# A nanobody against Cytophaga MoaD

Our target was MoaD from Cytophaga, the small sulfur-carrying subunit of molybdopterin synthase. The site was a helix, the loop following it and a neighboring strand. Every structure and effect described here was computed, and none was measured.

The target sequence: MKVHVFAALKDVMPAALELNATDIRTIRELKETLLLTYPDAVTLLNACRFSSEKEILPLEKEITDYENIFVIPPSSGG

The starting nanobody: QVQLVESGGGLVQAGGSLRLSCAASGRTFSRYNMAWFRQAPGKEREFVAAVKNDGSTYYADSVKGRFTISRDNAKNTVFLQMNSLKPEDTAVYYCAATLSLSRGPTRPVTLYWGQGTQVTVSS

Residues are numbered sequentially along each chain, without an antibody numbering scheme. At the start, the binder's framework residues E44 and R45 formed salt bridges with target R28 and E32, while F37 and F47 lay against the helix. CDR2 covered target P39, and CDR3 reached across the helix toward target L17. Each trial modified the best design so far, the current lead, and was compared with it.

## The CDRs along the helix and its following loop

In trial 1, introducing A50K, Y58V, L101Y and L111Y gave a predicted affinity that was severely compromised. In CDR2, A50 and Y58 had rested on target P39; in CDR3, L101 had touched target T37, and L111 target E32, T33 and L36. No reliable pose emerged, so crowding by the larger side chains was only a guess.

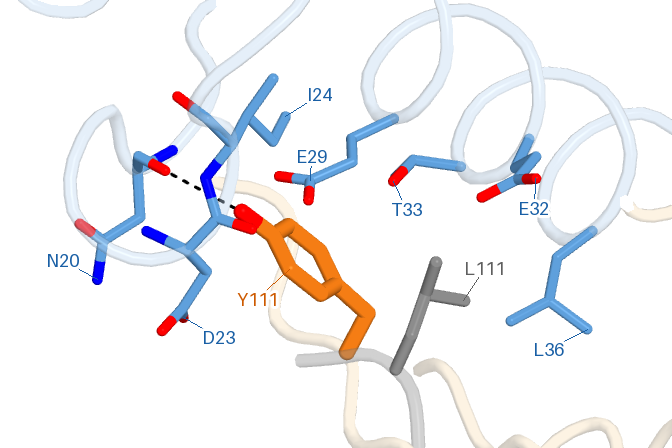
L111Y near target E32, T33 and L36, with the old side chain gray, the new one orange and target residues blue. Only one of the repeated predictions is pictured each time, with dashes for its possible hydrogen bonds; the description keeps to bonds found in a majority of the models.

Trial 2, N33M with L111H, was predicted to be unfavorable for binding. In CDR1, methionine packed on target T37 and P39 but gave up asparagine's hydrogen bonding to the backbone of target L36 and T37. H111 kept only T33 of leucine's partners. Either loss may have outweighed a new contact between binder A96 and target L36.

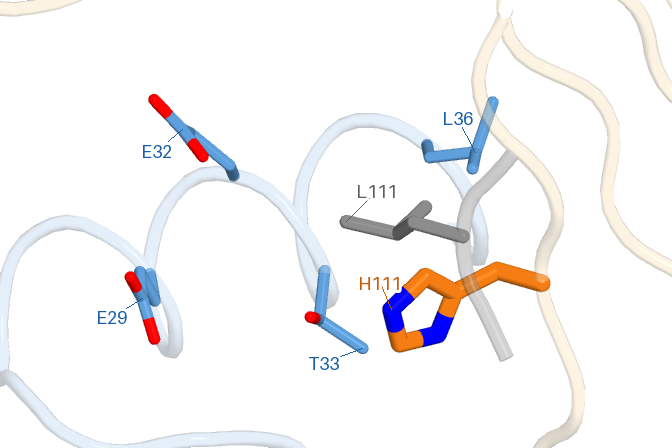
L111H beside target E29, E32, T33 and L36.

For the L101F and L111F variant, trial 3, expected binding was weaker than the current lead's. Both leucines had lain against the helix, and the rings replacing them could not be confidently placed.

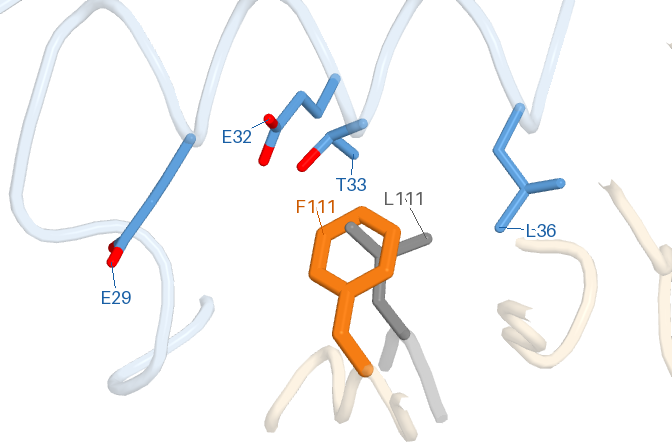
L111F with target E29, E32, T33 and L36.

Trial 4 evaluated N33S, K52R, T98V and S100F, and this binder was predicted to bind more weakly. R52 and V98 kept their contacts with target P39 and L36, respectively, and F100 reached target T37. The shorter S33, however, only grazed L36. As in trial 2, losing asparagine's hydrogen bonding was a plausible cost, though never isolated.

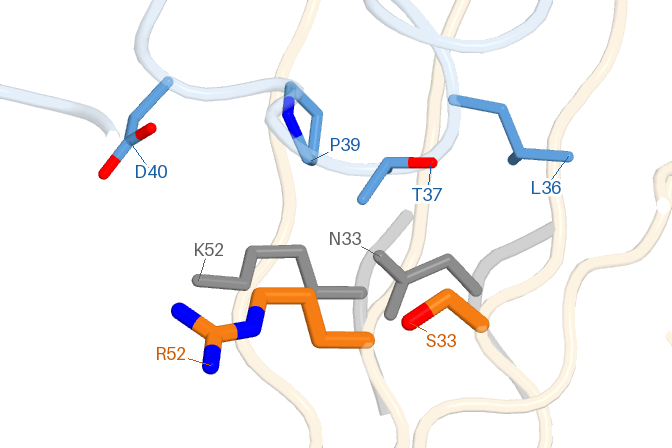
K52R and N33S around target L36, T37, P39 and D40.

In trial 5, K52F, T98L, P105W and L111Y rendered the binder less potent in the prediction. The original residues had touched target P39, L36, L17 and the helix around T33, respectively. All were enlarged, but without a dependable pose no single change could be blamed.

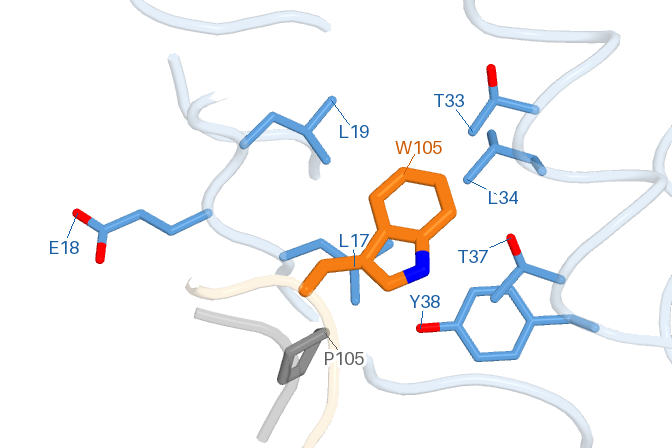
P105W near target L17, E18, L19 and T37.

Introducing A50V and P108L in trial 6 compromised the predicted affinity. Binder A50 had sat on target P39, and P108, in CDR3, on target N20. The variant's placement was uncertain, leaving the cause open.

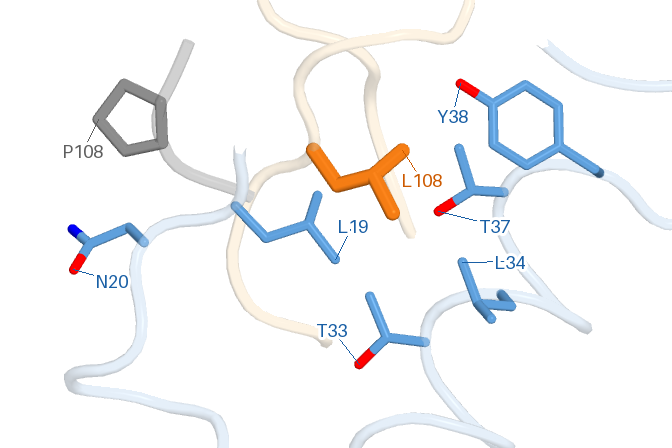
P108L near target L19, N20, T33 and T37, with the variant laid onto the earlier design's pose.

Trial 7, L111D, was computed to be favorable and became the current lead. Aspartate gave up leucine's contact with target E32, kept packing on T33 and L36, and added a hydrogen bond to T33. Binder F37 and A96 also gained contact with target L36, and F47 with P39. A short hydrogen-bond acceptor apparently suited the threonine and let the surrounding surfaces settle together.

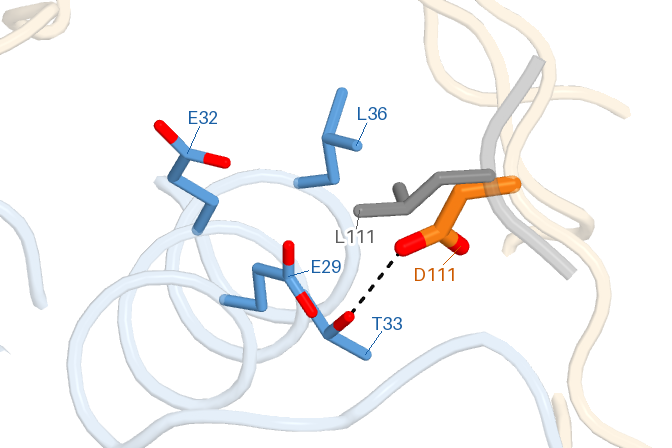
L111D beside target E29, E32, T33 and L36.

## CDR3 between the helix and the strand

For V109W, trial 8, expected binding was on par with the current lead's. Valine had only brushed the target, whereas tryptophan packed on target L19, T33 and T37. Contact with target E18 passed from binder T106 to P105. The added packing brought no clear benefit, and valine stayed.

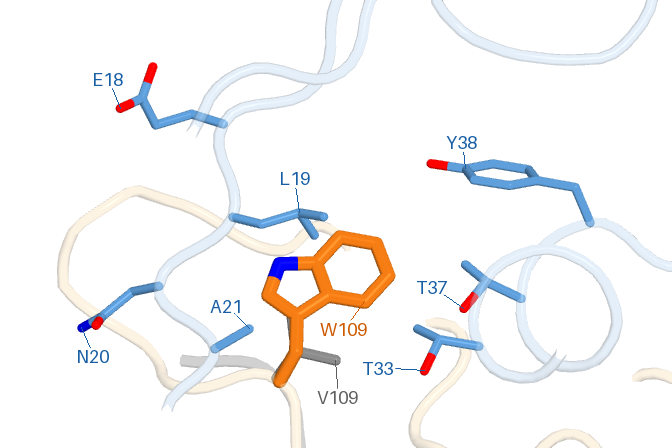
V109W among target L19, T33 and T37.

Trial 9 evaluated P108G, which was predicted to bind about as strongly as the current lead. Proline had barely reached target N20, and glycine made no lasting contact, suggesting that proline contributed little. The change was not kept.

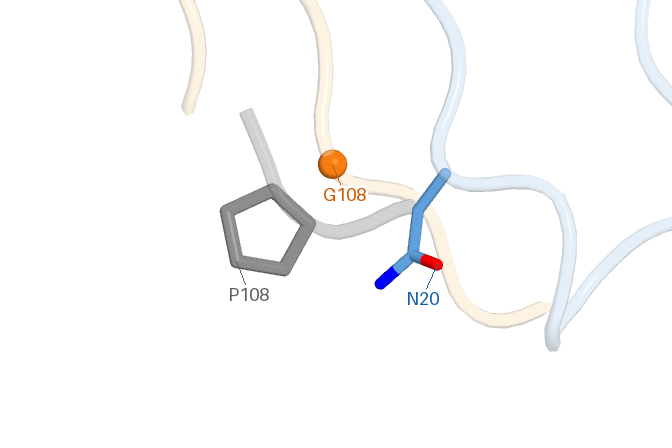
P108G next to target N20.

In trial 10, L101P and P108L rendered the binder more potent in the prediction, and both were carried forward. L101 had by now lost steady contact, but P101 packed on target T37 and Y38. L108 settled between strand and helix, against target L17, L19, T33, L34 and T37. Its backbone hydrogen-bonded to the backbone of target E18 and N20, and the backbone of binder T106 to that of E18.

This looked like a hydrophobic anchor holding CDR3 along the strand. P108L had also appeared in trial 6, so its companions, A50V then or L101P and D111 now, probably mattered.

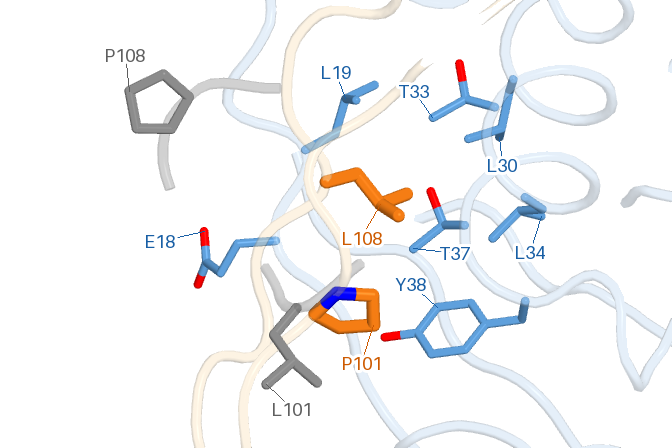
P108L and L101P near target L19, L34, T37 and Y38, with the old binder laid onto the new pose.

Introducing Y59R and T106N in trial 11 left the predicted affinity about the same, and neither was kept. In CDR2, position 59 skimmed target V42 with either side chain. N106 preserved threonine's packing on target P14 and its bond to E18, as a backbone interaction would allow. Binder R107 gained packing on E18 without evident benefit.

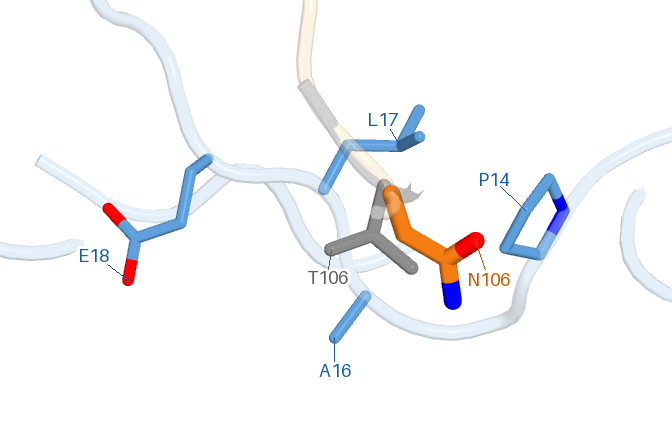
T106N beside target P14, L17 and E18.

Trial 12, T98F with R107Q, was predicted to be strongly unfavorable. T98 had packed on target L36 and T37, while R107 only grazed E18 and N20. A ring crowding the helix seemed the likelier cause, but the changes came together and gave no trustworthy pose.

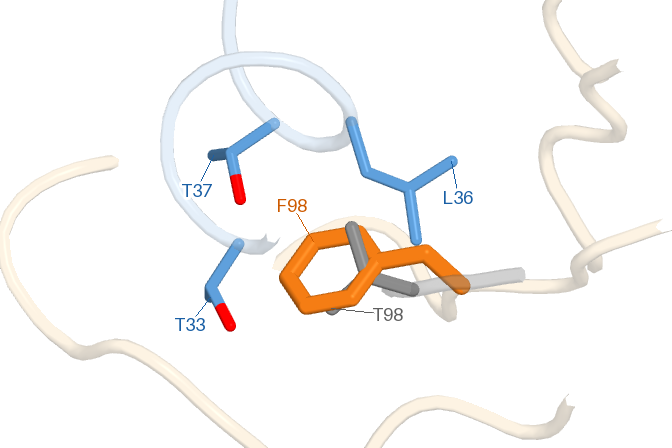
T98F against target T33, L36 and T37.

For trial 13, combining L99P, T106G, V109G and T110P, expected binding was stronger, and this became the current lead. None of these positions gained a contact. P99 stayed off the target, G109 and P110 remained marginal, and G106 lost packing on target P14 but kept its backbone bond to E18.

Binder L108 traded target L19 for V3, and D111 gained a backbone hydrogen bond to target D23, despite the nearby like charges. Binder K52 lost a salt bridge with target D40, and E44 its packing on R28. Proline restricts a backbone and glycine frees it, so together they may have favored a better-fitting loop.

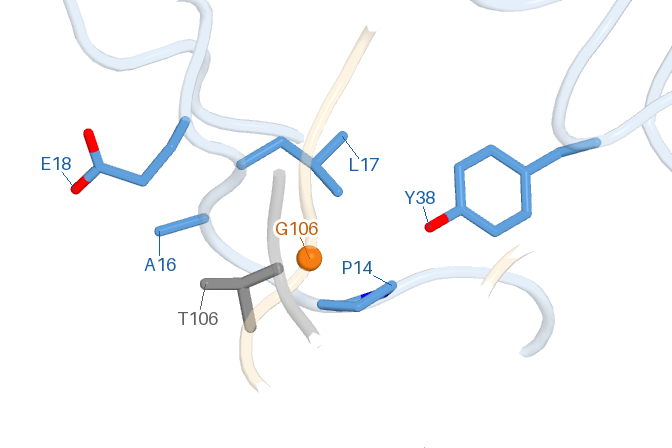
T106G beside target P14, L17 and E18.

## CDR2 and the CDR3 loop

Trial 14 evaluated Y59S, P101L, G106P and L108T, and this binder was predicted to bind more weakly. S59 still skimmed target V42, and L101 kept proline's contacts with T37 and Y38. But P106, lacking an amide hydrogen, lost the bond to target E18, and the smaller, polar T108 made no steady contact. These losses probably outweighed new contacts from binder R107 and P110 to target D23.

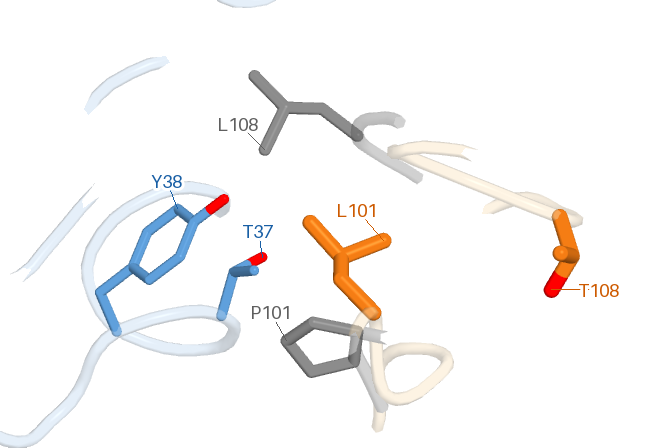
L108T and P101L with target T37 and Y38, the old binder laid onto the new pose.

In trial 15, Y58K rendered the binder neither more nor less potent in the prediction, so tyrosine stayed. Lysine kept the packing on target P39 and D40, and both it and binder K52 formed salt bridges with D40. Such ion pairs may gain little when water competes for the charges.

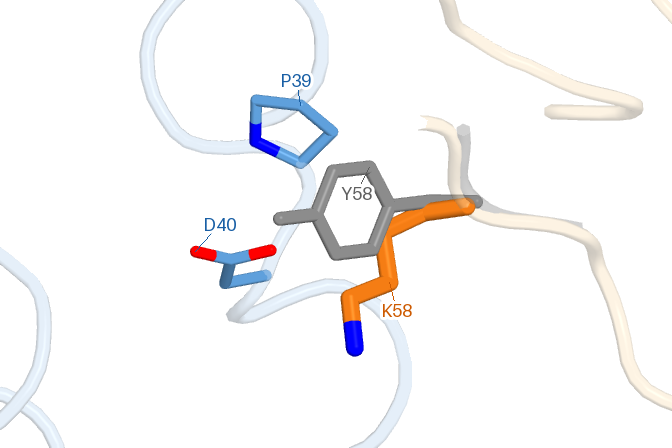
Y58K over target P39 and D40.

Introduced alone in trial 16, L108Y compromised the predicted affinity. Tyrosine lay on target E18 and L19, abandoning leucine's contacts with V3, L17, T33, L34 and T37 and its backbone bond to E18. Binder D111 also lost its bond to target D23. Gains from binder K52 to target D40 and W113 to L36 did not compensate. The ring apparently did not fit where leucine had.

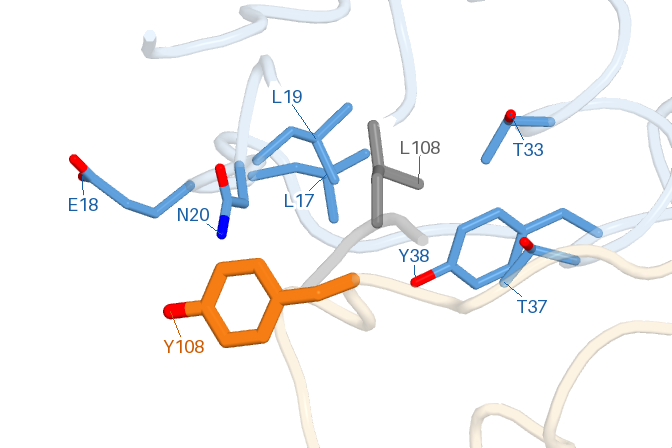
L108Y among target L17, E18, L19 and T37.

## The whole interface

The best design came from trial 13 and carried L99P, L101P, T106G, P108L, V109G, T110P and L111D, all in CDR3. It was predicted to bind far better than the start, with a confidently modelled interface.

Its sequence: QVQLVESGGGLVQAGGSLRLSCAASGRTFSRYNMAWFRQAPGKEREFVAAVKNDGSTYYADSVKGRFTISRDNAKNTVFLQMNSLKPEDTAVYYCAATPSPSRGPGRLGPDYWGQGTQVTVSS

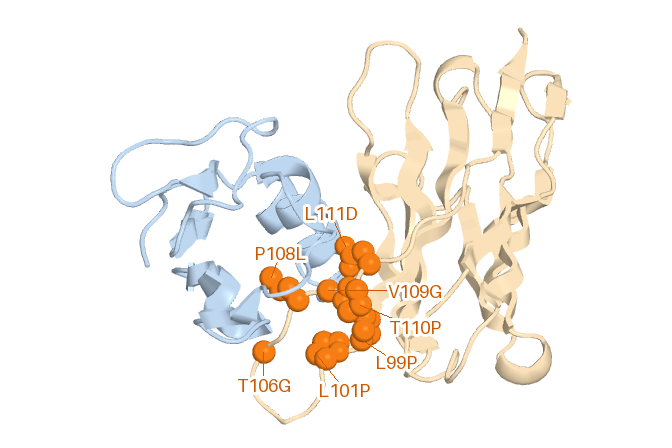
The final complex, with the target pale blue, the binder pale orange and side chains differing from the start as orange spheres.

The predictions favored leucine at binder position 108, wedged between the target's strand and helix, with the backbone at 106 and 108 free to bond to target E18. They favored a short acceptor, aspartate, at 111 facing target T33, and a CDR3 rich in proline and glycine, including P101 on target T37 and Y38. The best design retained N33 against the helix backbone, small residues at 50 and 98, aromatic F37 and F47 on the hydrophobic patch around target L35, and the salt bridges from E44 and R45 to target R28 and E32.

The clearest thing to avoid was tyrosine at 108. Variants with rings at 111, larger residues at 50 or 98, a replaced N33, or P106 with T108 also fared worse, though always as combinations of changes. Extra bulk at 109 and extra charge pairing with target D40 brought no predicted advantage.